Design review: a minibinder against bacterial phosphate propanoyltransferase

The target is a bacterial phosphate propanoyltransferase.

Target sequence: MYPSVRPMNSQRFLVEVSARHIHLSEPHCAEIFGKGYELKKIKDLSQPGLFACQETVDIQIGQETLKEIRVVGPLRSRTQIEISRTDAHHLKTDAPLRLSGDLEDSQGCAVIGPQGVANLKEGLITAKRHLHLNPEEAQKLNLKNGQEISIKIKGERELIFHKVTTRVDPSYKAAVHLDTDEGNAAGIKGRGEGEIKTSLRGGRPKAADEAIS

Starting binder sequence: DDAVDEAIRELREFGERYPKQRELAEALVEALEAGRDGISPERIEELQRLLYRAVLAAAAGTFDLERTKAEI

Computed backbone of the complex, before any changes:
Amino acid sequence: MYPSVRPMNSQRFLVEVSARHIHLSEPHCAEIFGKGYELKKIKDLSQPGLFACQETVDIQIGQETLKEIRVVGPLRSRTQIEISRTDAHHLKTDAPLRLSGDLEDSQGCAVIGPQGVANLKEGLITAKRHLHLNPEEAQKLNLKNGQEISIKIKGERELIFHKVTTRVDPSYKAAVHLDTDEGNAAGIKGRGEGEIKTSLRGGRPKAADEAIS
Amino acid sequence: DDAVDEAIRELREFGERYPKQRELAEALVEALEAGRDGISPERIEELQRLLYRAVLAAAAGTFDLERTKAEI
Repeated sequence: MYPSVRPMNSQRFLVEVSARHIHLSEPHCAEIFGKGYELKKIKDLSQPGLFACQETVDIQIGQETLKEIRVVGPLRSRTQIEISRTDAHHLKTDAPLRLSGDLEDSQGCAVIGPQGVANLKEGLITAKRHLHLNPEEAQKLNLKNGQEISIKIKGERELIFHKVTTRVDPSYKAAVHLDTDEGNAAGIKGRGEGEIKTSLRGGRPKAADEAIS
Repeated sequence: DDAVDEAIRELREFGERYPKQRELAEALVEALEAGRDGISPERIEELQRLLYRAVLAAAAGTFDLERTKAEI
């Protein structure tokens, strides 16, 4: 039913800024760092099983280079590089706006490490903001995979991000991921809190339904 | 000046990160020191880009240290 004054869903969840980084396939890792090379973890990331590595790479398109891009483990089946729009400008490229895993026909580049260079035909994307959820979290929030939502960030640079894509997978843990341009716009250094903006259910201003919880 | 000093620092860091290119990086440092007072920012940038081209050439099996040094 629809109460006259709907409490906003005040459920808050982690918002993280994801700086530019690369996920490597095993063959590319071997090519860049050496056969049999093992990535060295420096810290776990909020998503279970993911970790930041001591290793970095440089990438190059034409005459332009981005240096010291962090490697994130574990190894994947496909090499993927995620950058901001600002980074894309520095590389003089229009790397497409994509979610992780959506690499078909994306930007290619050279990936440069101490033992060699991997030449990618595709894999460089501008990261699209998203909300990770596992199925239990998605059910509690009444959100579906692929659903676009709005996230409010409170603070000195308060704003609402629209078109945050929900991604549901058993391996995920609730978190919104922003790139560095978005984090700067919202005044977030590394981590912050976000609030889902919900719409009225049933369309009645007086009768508000229960917020997602 | 400050731009030359920064470029030299970056070239030395490059030689540490990419050992196969260390000799080229050292040659570039020497060129920057020798030309310190007259070198343009554009030339410094050109020399730094030469290192990344050398890395790509080495990966392609076409790197020639002496030919590359001749571009300095």

All structures and binding outcomes described here are computed predictions, not measurements.

1. Y18F/Y52R is a far better predicted binder than the starting design, which has no reliable placement on the target. In the binder loop after helix 1, F18 now rests against target D58, I112 and G113. On helix 3, R52 lies along target Q60 and Q63, hydrogen bonding through its backbone to Q60 and also to the side chain and backbone of Q63. Losing the tyrosine hydroxyl may ease burial beside I112, and arginine suits the polar glutamines, but neither substitution can be credited alone. This mutant becomes the current lead.

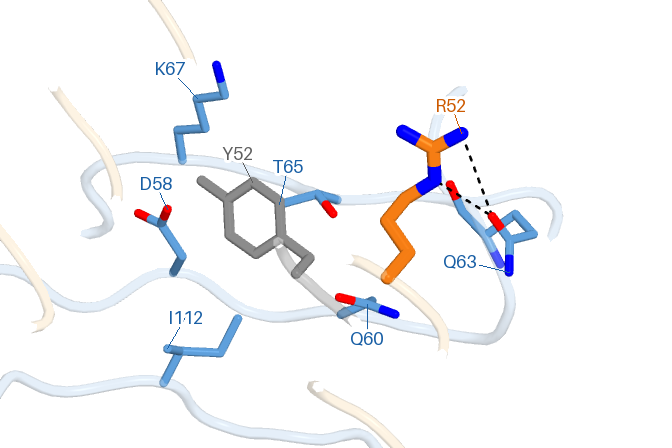
Y52R, with the old side chain in gray, the new one in orange, and target D58, Q60, Q63, T65, K67 and I112 in blue. Throughout, dashed lines are the polar contacts of just the one model drawn; the text follows the consensus of the predictions, so the two can differ.

2. F18E ranks far lower than the current lead. The loop's contacts with target D58, I112 and G113 disappear, the glutamate finds no lasting partner, and the binder sits differently. A carboxylate is probably a poor match for both the nonpolar I112 and the acidic D58, and F18 is kept.

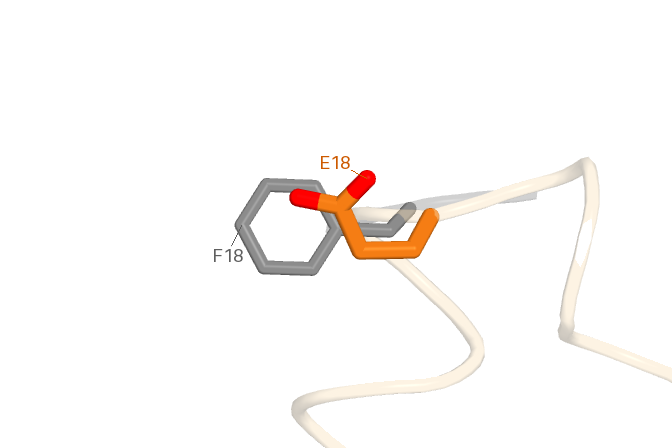
F18E, with the old binder laid onto the new pose and no target residue near enough to draw.

3. V55T is predicted to be strongly deleterious. The valine on helix 3 touches target Q60 and I112, whereas the mutant cannot be placed with confidence. Threonine has nearly the same shape but trades a methyl for a hydroxyl, which suggests that this contact needs a nonpolar surface. V55 stays.

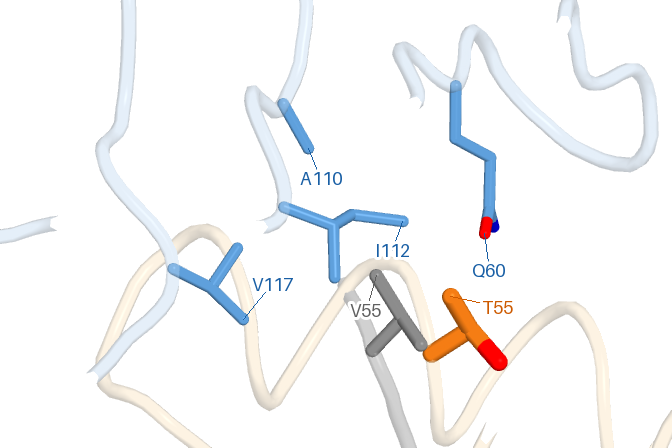
V55T laid onto the earlier design's pose, with target Q60, A110, I112 and V117.

4. With E10N, the modelled interface deteriorates sharply. E10, on helix 1, only grazes target K67, yet with asparagine there is no dependable binding arrangement. The shorter, neutral side chain may give up an attraction to the lysine that operates even without close contact. The substitution is dropped.

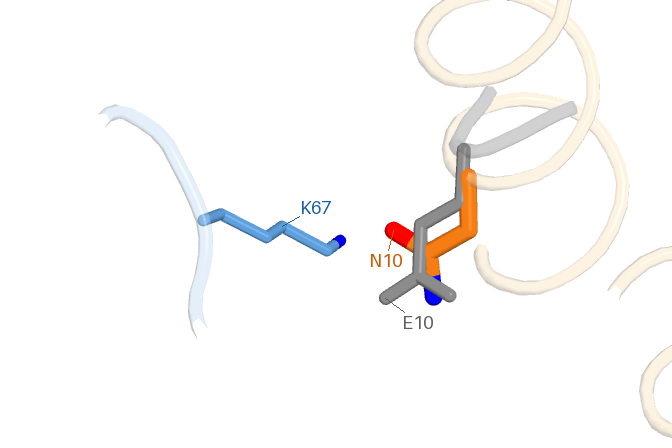
E10N superimposed on the earlier design's pose, beside target K67.

5. E10R is a much poorer predicted binder than the current lead. It puts a positive charge where the glutamate brushes target K67, and the binder's position again becomes uncertain. Repulsion may contribute, but the simplest reading of both mutants at this position is that the negative charge is useful. E10 is retained.

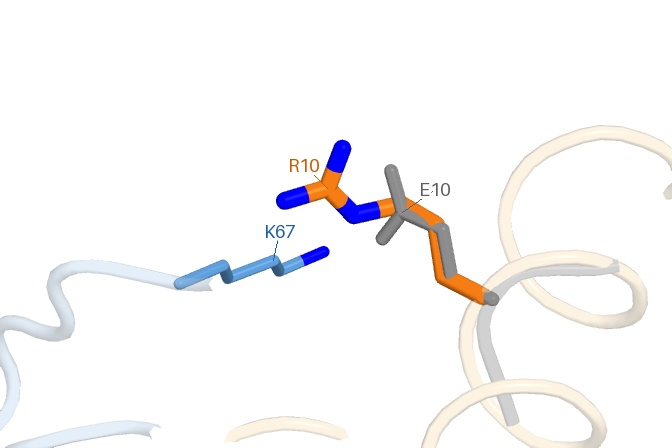
E10R laid onto the earlier design's pose, beside target K67.

6. R49P is predicted to be very harmful. The arginine on helix 3 leans against target Q63, and no convincing complex forms with proline. Proline removes the long side chain and lacks the backbone NH that a helix needs, so it may also distort the stretch carrying binder R52 and V55. The current lead is unchanged.

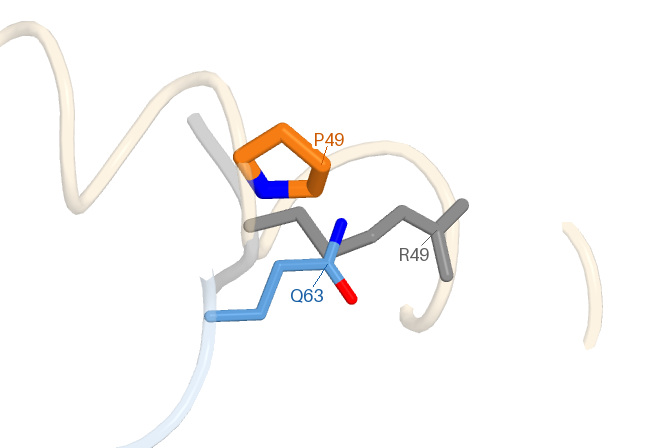
R49P, shown with target Q63.

7. V55I/A59I ranks far lower. In the current lead these helix 3 residues both meet the target, V55 at Q60 and I112 and A59 at N119; the double mutant has no well-defined placement. Both substitutions add bulk while staying nonpolar, so crowding against the target's strands is plausible, although their effects cannot be separated. Neither is carried forward.

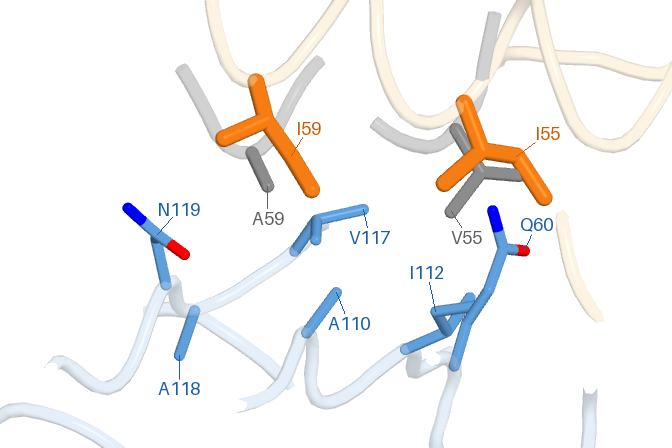
V55I/A59I, with target Q60, A110, I112, V117, A118 and N119.

8. A59M is predicted to be strongly deleterious. The alanine's methyl group fits against target N119, while methionine leaves the complex unresolved. With binder V55 untouched, this points more directly to limited room at position 59, even for a flexible side chain. A59 remains.

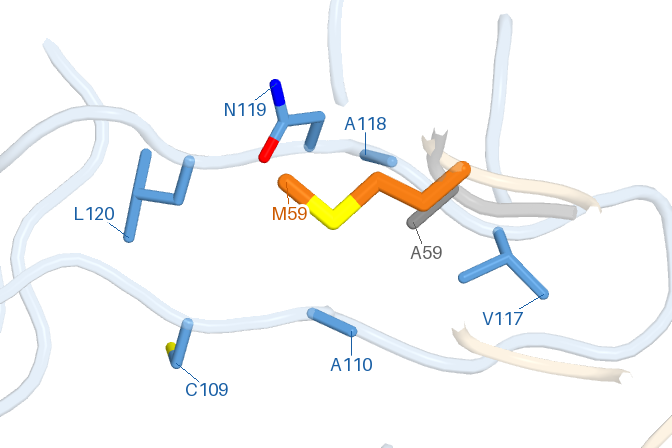
A59M laid onto the earlier design's pose, with target residues including A110, V117 and N119.

9. With Q48F, the modelled interface improves. Neither glutamine nor phenylalanine at this helix 3 position makes a persistent contact with the target, so local contacts do not explain the gain. Elsewhere, binder E10 now forms a salt bridge with target K67, in keeping with mutants 4 and 5. The phenylalanine may act indirectly, by adjusting how the binder's helices sit together. Q48F joins Y18F/Y52R in the current lead.

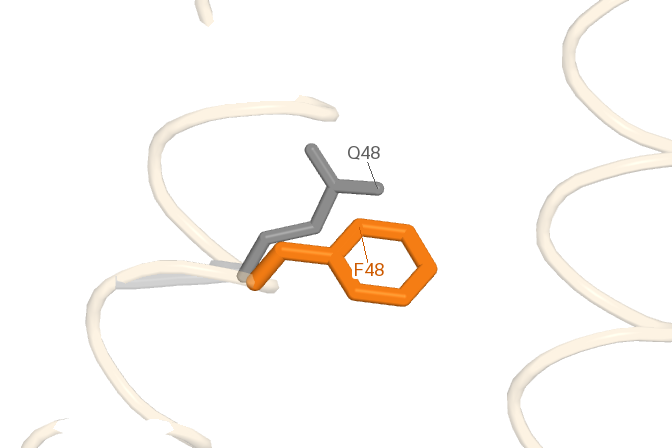
Q48F, with no target residue close enough to be drawn.

10. A58E is a poorer predicted binder than the current lead. Both side chains touch target V117 from helix 3. The mutant even adds a hydrogen bond from binder K20 to the backbone of target Q115, and a contact between binder V55 and target V117. The cost of holding a charge against the nonpolar V117 may outweigh these additions, and A58 is kept.

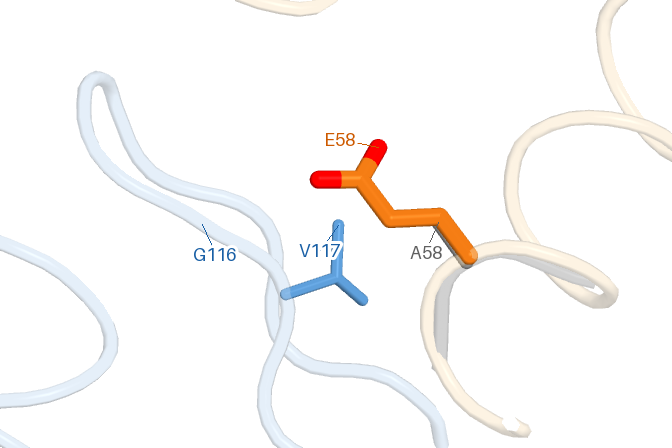
A58E, next to target G116 and V117.

11. R49K ranks far lower. Lysine keeps the positive charge and still touches target Q63, but the hydrogen bond that the R49 backbone makes to Q63 in the current lead is lost. Binder L56 also loses touch with target Q60. A shift of helix 3 could account for both changes, and charge alone seems insufficient here. R49 stays.

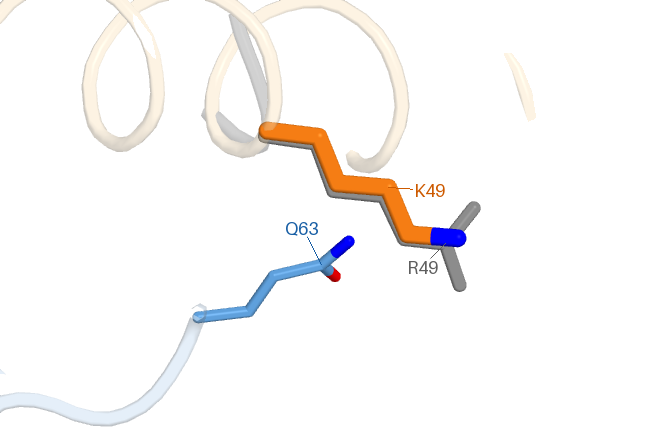
R49K, shown with target Q63.

12. E26R is predicted to be very harmful. E26 lies on helix 2 and has no consistent target partner, yet the mutant cannot be reliably positioned. The contacts offer no explanation; reversing the charge might disturb the binder's own fold or its overall electrostatics. The substitution is not kept.

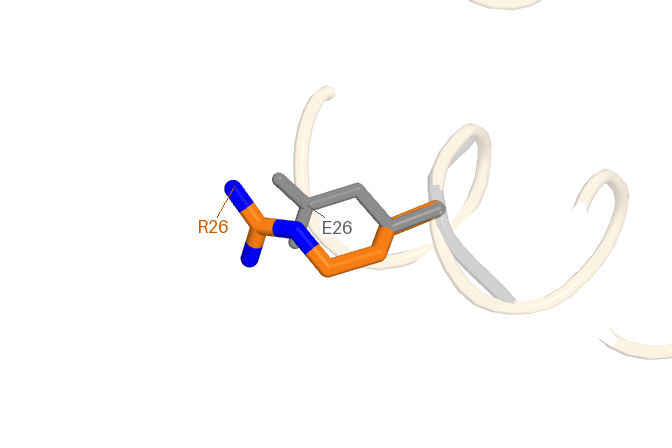
E26R laid onto the earlier design's pose, with no target residue near enough to draw.

13. With K20Q, the modelled interface deteriorates greatly. The lysine in the binder loop rests against target Q115, and with glutamine no trustworthy binding mode emerges. Lost charge, shorter reach or a changed loop shape could each be responsible. K20 is retained.

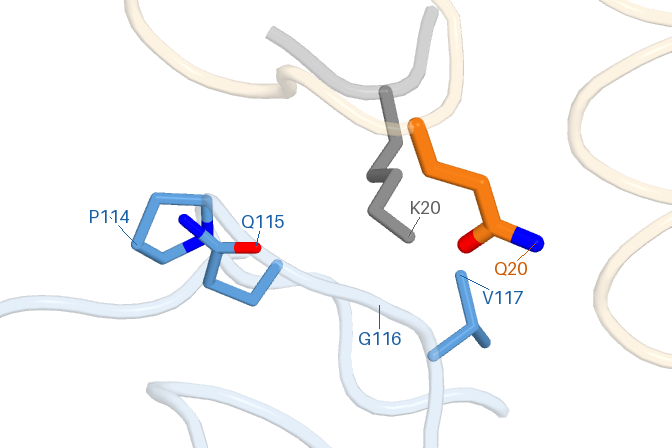
K20Q, with target P114, Q115, G116 and V117.

14. P19E/A59Q is a much poorer predicted binder. In the current lead, the loop's P19 meets target P114 and A59 meets target N119, whereas the mutant's placement is uncertain. P19E replaces a rigid, nonpolar ring with a flexible acid, and A59Q adds bulk where methionine also fares badly. Either or both could cause the decline, and neither is adopted.

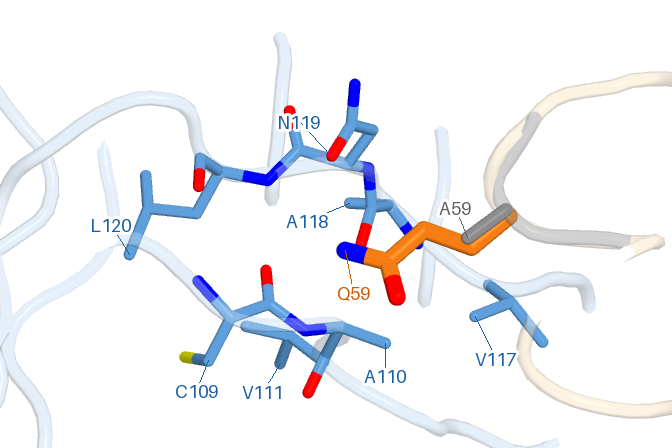
A59Q laid onto the earlier design's pose, with target residues including A110, V117 and N119.

15. Q21F is predicted to be beneficial. The glutamine in the binder loop has no stable target contact, while phenylalanine reaches target V117, plausibly extending the nonpolar patch around binder F18. Binder K20 no longer touches target Q115, so that contact appears dispensable and is unlikely by itself to explain mutant 13. This mutant becomes the current lead.

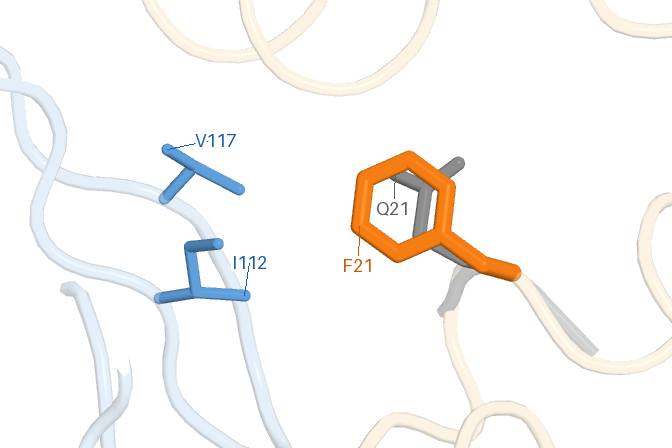
Q21F, with target I112 and V117.

The best design overall is Y18F/Q21F/Q48F/Y52R. It ranks far higher than the starting design, and its interface is predicted with confidence.

Final binder sequence: DDAVDEAIRELREFGERFPKFRELAEALVEALEAGRDGISPERIEELFRLLRRAVLAAAAGTFDLERTKAEI

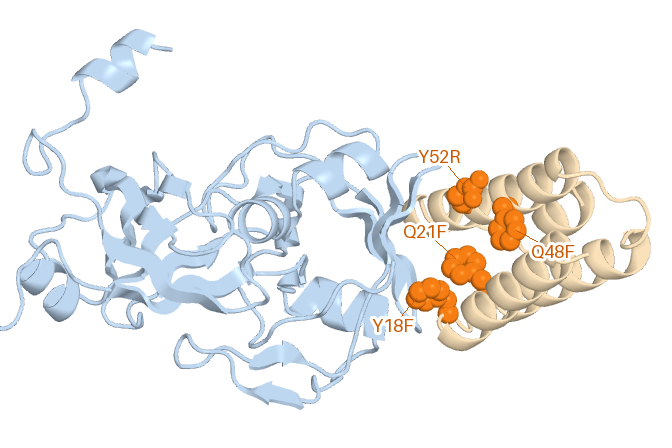
The whole final complex, with the target in pale blue, the binder in pale orange and the side chains that differ from the start as orange spheres.

The predictions favor a binder that covers the target's strand residues I112 and V117 with nonpolar side chains. From the binder loop, F18 meets I112 and F21 meets V117, with P19 alongside on target P114. Helix 3 completes the patch with V55 against both residues, A58 against V117, and A59 against V117 and target N119. Aromatic rings suit the loop positions, while these helix positions appear to need compact side chains.

Around this patch, the modelled interface is more polar. Binder R52 hydrogen bonds with target Q60 and Q63, flanked by binder R49 on Q63 and binder L56 on target Q60 and G62. Arginine is favored over lysine at position 49. Helix 1 supplies matching charges, with E10 bridging to target K67 and R17 to target D58. Binder E13 lies near the like-charged target E68, a possible liability that no mutant tests. Phenylalanine is also favored at binder position 48, despite making no steady target contact.

The predictions argue against acids at binder positions 18 and 58, a hydroxyl at 55, added bulk at 59, proline at 49 and loss of the acid at 10. They also disfavor K20Q and E26R, so a binder residue with little or no target contact is not necessarily free to change.